Interviewer: The target is a LuxR family transcriptional regulator from Sphaerochaeta: MNHETILLYHNTFERERMLSRLASYPQLRLQVYHLGAVPAGNESRNYICYCSDLPSAVQMKRRLSSQNLLIFCPKPMKMMCSLLEDQSTIVLSLTCSEPLLEMMLGRFLSGPHPNDGVNEHPVVLTKRENQVLTLMVSGQDTRQIASVLGIKMSTVIAHKKHLFLKSGVHTTSQLIVWALFSLYH

The starting design is a 68-residue minibinder: SYFSKRERMMMAGILILEFFPESTKEIAEGKKEGLSIEEILERIIENLQKRSNSEEVELIVKVYYGLL

A model of the two together, with the target as the first chain:
């Protein structure tokens, strides 16, 4: 199956805003549809949509639960909608910076794809990643973690980068909640 | 269109840590005591309600209990 991306919109304003942000990324191979016209038989596809609030984002994620999903949202909703981030879901503010957009689209295109049949692997953390995460949960910052573990701050930053990549979230608060619900019961 | 209990707990947890980052200590403490995530979040929310009637605490309560 190819890597076409389906862009879903409610209204022309949403469509125009998303298309404006995505114009520089022809590698997306966008196929644009109104939400009511979602094509049948498009399993294992990449989807991009806009959600104005958390309830609509939850509904969209439920509809597309087996799909690779990028949700744009208003900046004030970014924190709440980012709760939905995981290995198959990315959330971005529609006004995010161009460097962040480029990086996250790269992750989106190379992330789990439902059609490959191998995206069910559990998240595996290294020993150091677990140590760093545990200290983050206890409220320690990068300098404190480096001191406790006896490693350089740059090494802690690298472990944090891997934690964010593996978890699919972008903030320490999100990572802690992710850990509480995904790894610690 | 209703949020699940898990979704509400996750949303409330994020809000708690964004508005009251010191709550990480209460999370760590509850885990050491063997409390469930639900028990930890409810304890934090109860303590916040005792200390404040702020708009932030009201939002957390509404999200956690599905009152939005």
């Amino acid at each position: 199956m190819n890597h076409e991306t389906i862009l879903l919109y409610h209204n022309t304003f949403e469509r125009e805003r998303m298309l404006s942000r995505l114009a520089s990324y022809p590698q997306l191979r966008l196929q644009v549809y109104h939400l009511g016209a979602v094509p049948a038989g498009n399993e294992s596809r990449n989807y991009i949509c806009y959600c104005s609030d958390l309830p609509s984002a939850v509904q969209m994620k439920r509809r597309l639960s087996s799909q690779n999903l990028l949700i744009f949202c208003p900046k004030p909703m970014k924190m709440m909608c980012s709760l939905l981030e995981d290995q198959s879901t990315i959330v971005l503010s529609l006004t995010c910076s161009e460097p962040l957009l480029e990086m996250m689209l790269g992750r989106f295109l190379s992330g789990p794809h439902p059609n490959d049949g191998v995206n069910e692997h559990p998240v595996v953390l290294t020993k150091r990643e677990n140590q760093v995460l545990t200290l983050m949960v206890s409220g320690q910052d990068t300098r404190q973690i480096a001191s406790v573990l006896g490693i350089k701050m740059s090494t802690v930053i690298a472990h944090k980068k891997h934690l964010f990549l593996k978890s699919g979230v972008h903030t320490t608060s999100q990572l802690i909640v992710w850990a509480l619900f995904s790894l610690y019961h | 269109s209703y949020f699940s209990k898990r979704e509400r707990m996750m949303m409330a947890g994020i809000l708690i840590l964004e508005f009251f980052p010191e709550s990480t200590k209460e999370i760590a403490e509850g885990k050491k005591e063997g409390l469930s995530i639900e028990e930890i979040l409810e304890r934090i929310i109860e303590n916040l309600q005792k200390r404040s009637n702020s708009e932030e605490v009201e939002l957390i309560v509404k999200v956690y209990y599905g009152l939005l």

How does it sit?

Designer: The binder's first helix lays Met9, Met10, Met11, Ile14, Leu15 and Leu17 across a largely hydrophobic, helical surface that includes the target's Met80, Ile176, Val177 and Phe181. At one edge, binder Phe3 meets target Leu54 and Val58; at the other, binder Ile27 and Ile37 meet target Leu180. Every structure and binding outcome here is computed rather than measured.

Interviewer: Say whether tryptophan in place of the binder's Phe3, with methionine in place of Ile27, raises binding.

Designer: It doesn't; predicted binding falls. Both original residues rest on target hydrophobics, and the candidate has no reliable pose. The larger ring or the more flexible methionine may fit poorly, but their effects can't be separated.

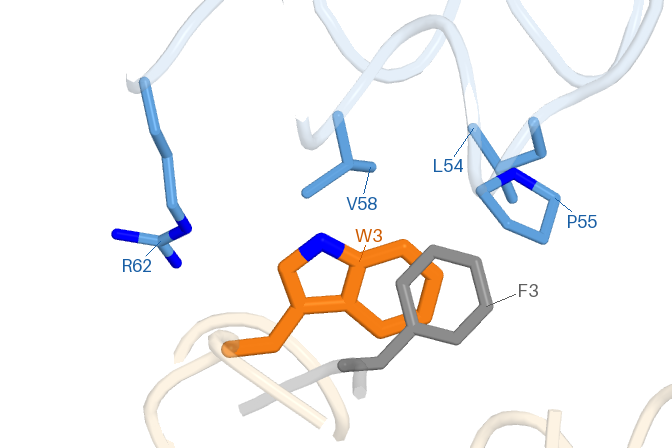
Tryptophan in place of Phe3 near target Leu54 and Val58, with the old side chain gray, the new one orange and target residues blue. These views use one predicted model apiece and draw its polar contacts as dashes; the text counts only contacts that most of the models share.

Interviewer: What is the expected effect of leucine in place of Phe3, asparagine in place of Thr24 and arginine in place of Leu41?

Designer: They are expected to diminish binding. Originally, Thr24 only grazes the target around Gly139, and Leu41 brushes target Phe181. With no dependable pose for this candidate, the contacts can't single out a cause.

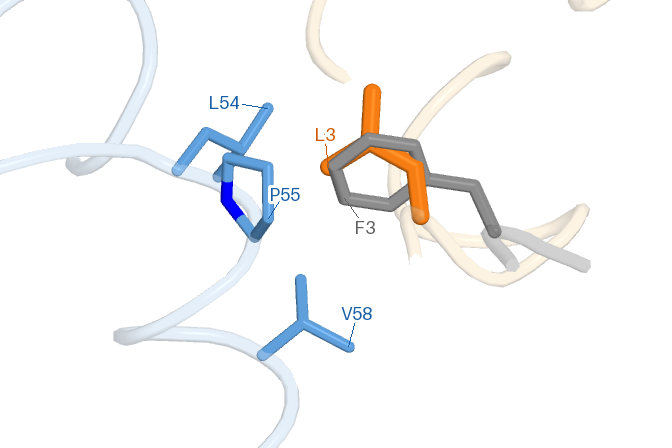
Leucine in place of Phe3, overlaid on the earlier pose beside target Leu54 and Val58.

Interviewer: Explain briefly how leucine in place of Thr24, alone, changes binding.

Designer: It boosts predicted binding. Where threonine hardly reaches, leucine settles against target Gly139 and Ile176. The longer nonpolar side chain probably fills space beside the glycine, outweighing Phe3's lost contact with target Leu54. This becomes the best design so far.

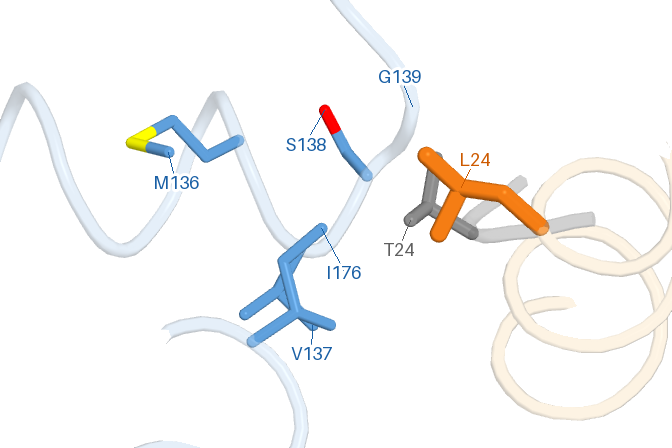
Leucine in place of Thr24, with target Gly139 and Ile176.

Interviewer: Do phenylalanine in place of Met10, methionine in place of Leu24 and glutamate in place of Leu41 raise binding?

Designer: They don't; predicted binding drops sharply. Met10 normally lies against target Val177 and Phe181, and Leu24 against Gly139 and Ile176, but no convincing pose emerges here. A rigid ring at the center or a charge near Phe181 could be responsible; neither is tested alone.

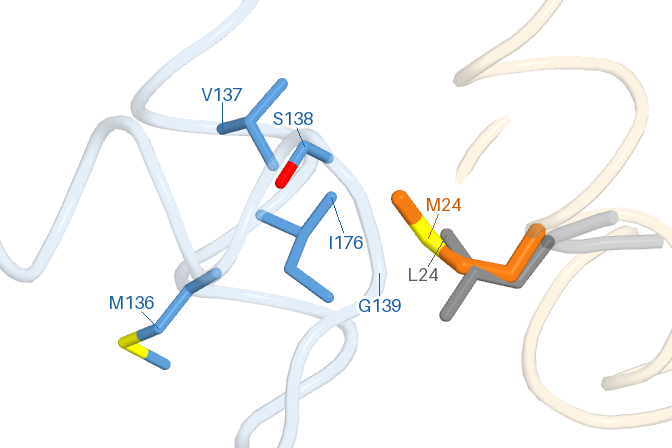
Methionine in place of Leu24, near target Gly139 and Ile176.

Interviewer: What should lysine in place of Gly13 do?

Designer: It is expected to diminish binding greatly, and the pose becomes uncertain. Gly13 lies just within reach of target Val177. I infer that there is little room for a side chain, especially a long, charged one facing hydrophobic residues.

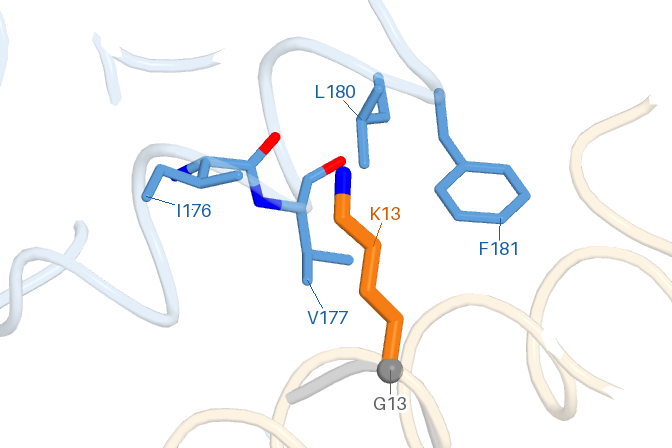
Lysine in place of Gly13, overlaid on the earlier pose near target Val177, Leu180 and Phe181.

Interviewer: How does valine in place of Ile14 change binding?

Designer: It boosts modelled binding. The residue keeps target Gln174 and Val177, trading Met79 and Met80 for Leu83 and Ser173. Binder Glu18 gains a hydrogen bond to target Ser173, and binder Lys31 reaches target Tyr184, though some contacts near the binder's ends disappear. The smaller side chain may let the helix seat better. This replacement joins Leu24.

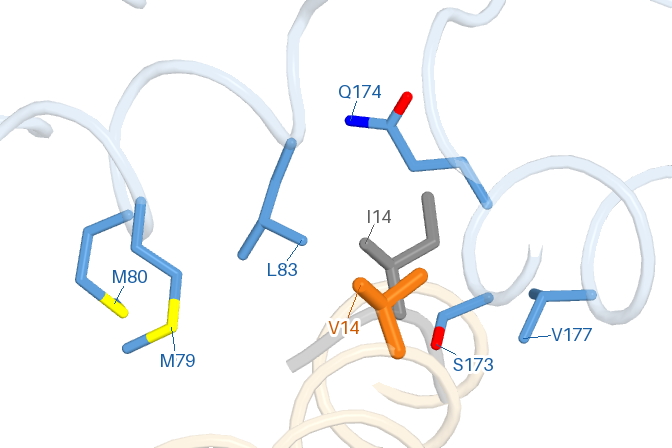
Valine in place of Ile14, among target Leu83, Ser173, Gln174 and Val177.

Interviewer: Say whether alanine in place of Gly13 raises binding.

Designer: It doesn't; the prediction is lower than for the best design so far. The new methyl presses against target Val177 and binder Met11 gains target Leu54, but Lys31 loses target Tyr184. Together with the lysine result, this suggests that even a small side chain disturbs the close approach glycine allows.

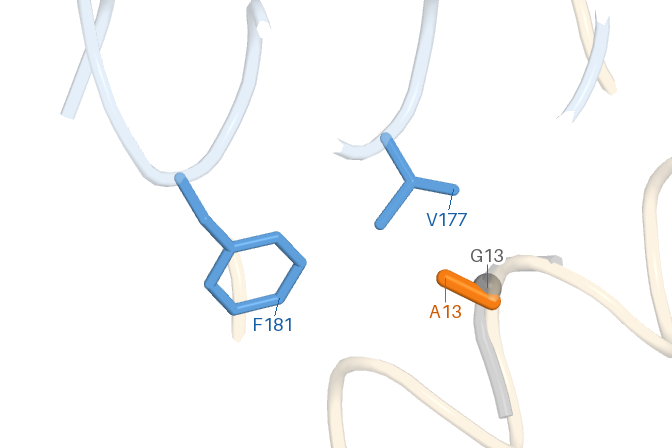
Alanine in place of Gly13, beside target Val177 and Phe181.

Interviewer: What do you expect from tyrosine in place of Phe3 and valine in place of Leu15?

Designer: Weaker predicted binding. Tyrosine keeps target Val58 and adds Leu84, while valine keeps target Met80 but loses Met79. Binder Glu18 and Phe19 pick up contacts with those methionines. Shortening residue 15 may be costly, but the contacts don't settle it.

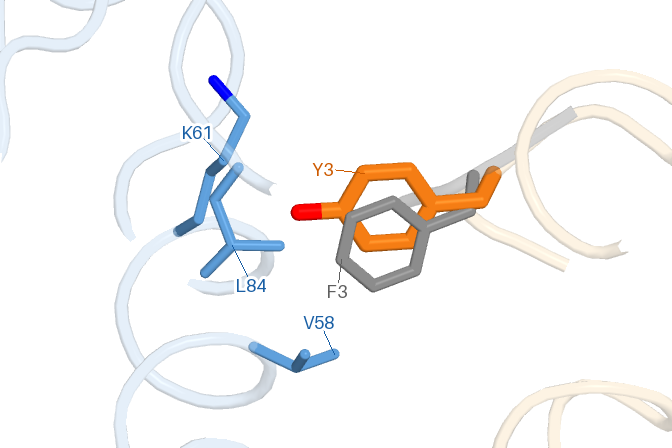
Tyrosine in place of Phe3, with target Val58, Lys61 and Leu84.

Interviewer: How does aspartate in place of Glu18 change binding?

Designer: It leaves predicted binding about as is. Aspartate gives up the packing against target Ser173 but retains the hydrogen bond, so the shorter acid seems sufficient. Glutamate stays.

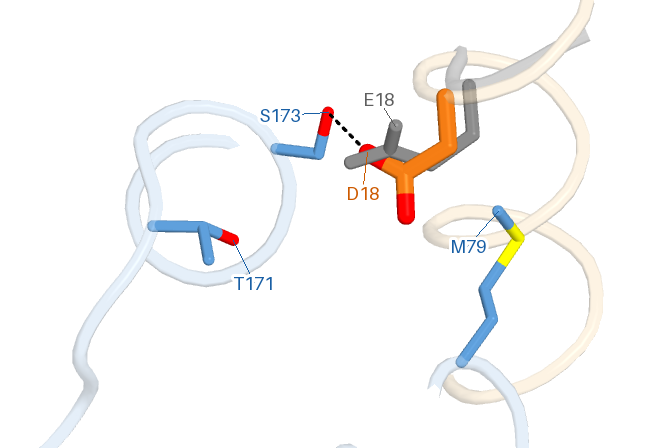
Aspartate in place of Glu18, near target Met79, Thr171 and Ser173.

Interviewer: Do leucine in place of Glu18 and tyrosine in place of Phe19 raise binding?

Designer: They don't; computed binding is much weaker, with no trustworthy pose. Leucine's side chain can't hydrogen-bond to target Ser173, and tyrosine adds a hydroxyl to a ring that rests on target Met79. Either could contribute.

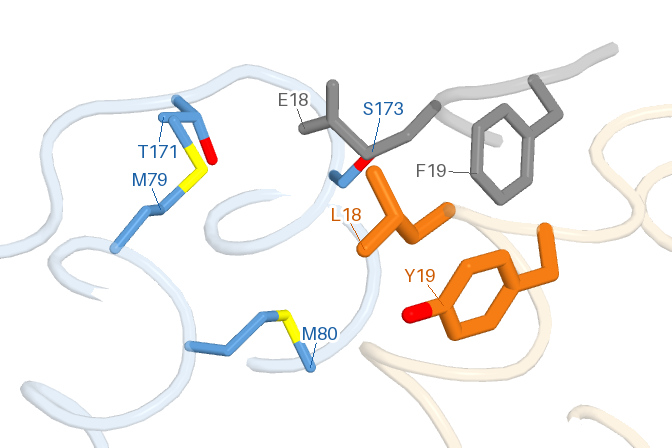
Leucine in place of Glu18 and tyrosine in place of Phe19, near target Met79, Met80 and Ser173.

Interviewer: What is the expected effect of glycine in place of Lys31?

Designer: It is expected to diminish binding. Lysine lies along target Val137, Leu180 and Tyr184, whereas glycine makes no lasting contact. Removing the side chain probably sacrifices useful packing and may also loosen the binder's second helix.

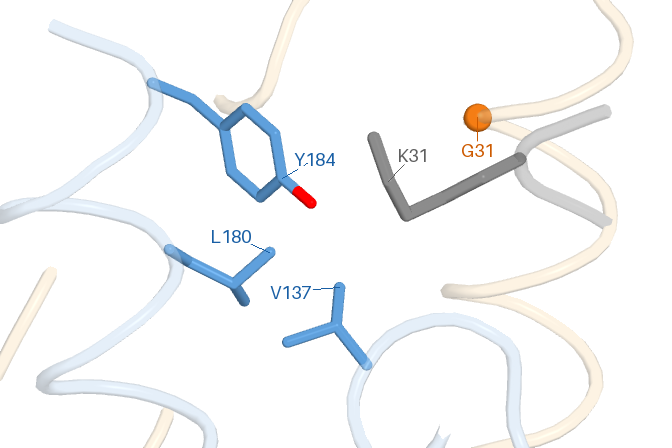
Glycine in place of Lys31, near target Val137, Leu180 and Tyr184.

Interviewer: How do valine in place of Lys31 and valine in place of Ile37 change binding?

Designer: They boost predicted binding. Val31 keeps only target Tyr184, while Val37 adds target Tyr184 and His185 to Leu180 and Phe181. Binder Met10 gains target Trp178, although Arg6 loses its hydrogen bond to the target's Phe181 backbone. The compact pair may fit the target's tail more closely. Both carry forward, sharing the credit.

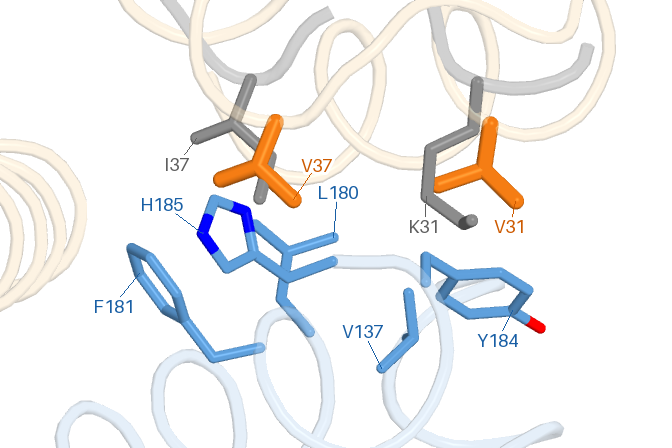
Valines in place of Lys31 and Ile37, with target Leu180, Phe181, Tyr184 and His185.

Interviewer: Say whether asparagine in place of Glu18, with tyrosine in place of Leu24, raises binding.

Designer: It doesn't; predicted binding falls steeply. Asparagine keeps the hydrogen bond to target Ser173 and the contact with Met79. Tyrosine keeps target Gly139 and Ile176, and adds packing and a hydrogen bond to Met136's backbone. These contacts don't explain the loss; the missing charge or the ring's bulk might.

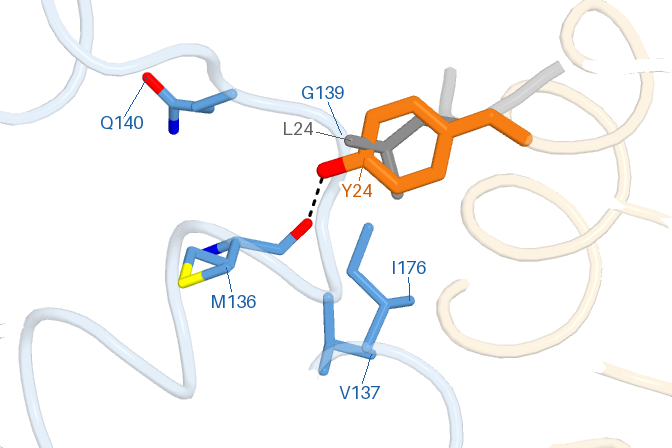
Tyrosine in place of Leu24, with target Met136, Gly139 and Ile176.

Interviewer: What would aspartate in place of Glu18 do in the best design so far?

Designer: It is expected to have essentially no effect. The hydrogen bond to target Ser173 survives, while packing against Met79 and Ser173 goes, as does Met10's contact with target Trp178. Those lost contacts seem dispensable. Glutamate remains.

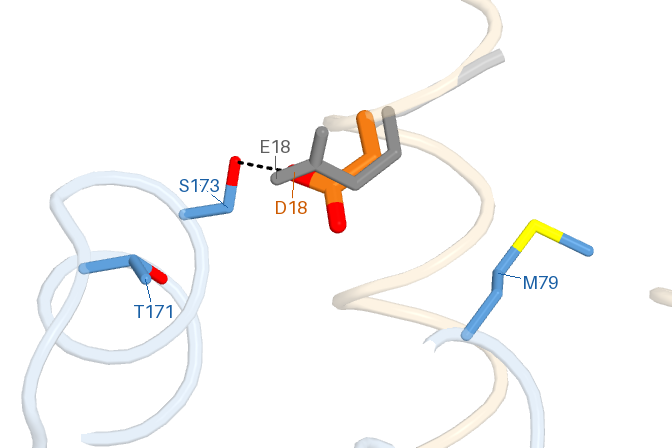
Aspartate in place of Glu18, beside target Met79 and Ser173.

Interviewer: Explain how phenylalanine in place of Tyr2, methionine in place of Leu15 and asparagine in place of Val37 change binding.

Designer: They boost predicted binding. Phe2 shifts from target Val58 and Gln59 to Lys61 and Arg62, losing a backbone hydrogen bond to Arg62. Met15 adds target Leu54 to Met80. Asn37 hydrogen-bonds to the backbone of target Leu180 and Tyr184, and its own backbone bonds to that of His185. Its amide plausibly satisfies exposed backbone at the end of the target's helix, which valine can't do. All three are kept, though none is isolated.

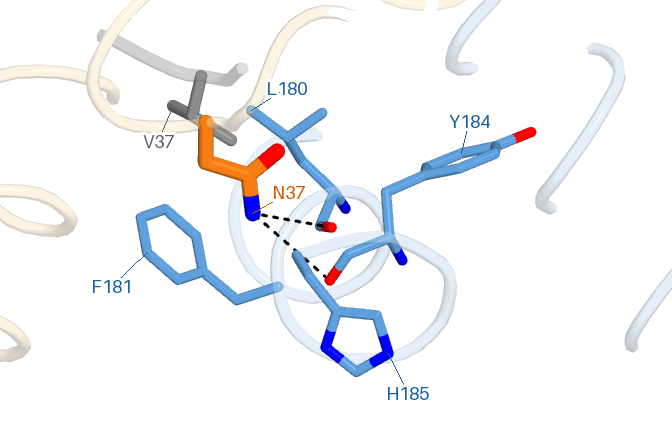
Asparagine in place of Val37, with target Leu180, Phe181, Tyr184 and His185.

Interviewer: Which design is best overall?

Designer: That last candidate, carrying Phe2, Val14, Met15, Leu24, Val31 and Asn37. It has a confidently modelled interface and far better predicted binding than the start: SFFSKRERMMMAGVMILEFFPESLKEIAEGVKEGLSNEEILERIIENLQKRSNSEEVELIVKVYYGLL

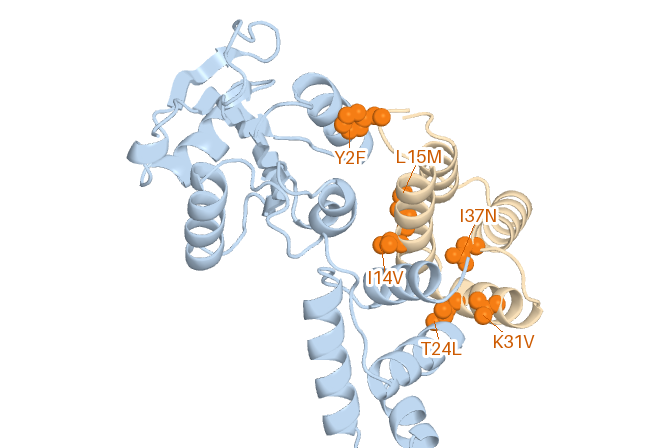
The final complex, with the target pale blue, the binder pale orange and side chains that differ from the start as orange spheres.

Interviewer: What does this target want from a binder?

Designer: The predictions favor a closely seated, hydrophobic first helix, with Met9, Met10, Met11, Met15 and Leu17 covering the target's Leu54, Met80, Leu83, Ile176, Val177 and Phe181. Binder position 13 does best as glycine, 14 as valine, and 24 as leucine against target Gly139 and Ile176. Position 18 accepts either acid facing target Ser173. At the target's tail, they favor a side chain at 31 that reaches Tyr184 and, with less certainty, asparagine at 37 to bond with the backbone.

They disfavor adding a side chain at 13 or removing the one at 31. Replacing Phe3 or Leu24, losing the acid at 18 and putting a charge at 41 also fare poorly, but only in combinations, so those cautions are tentative.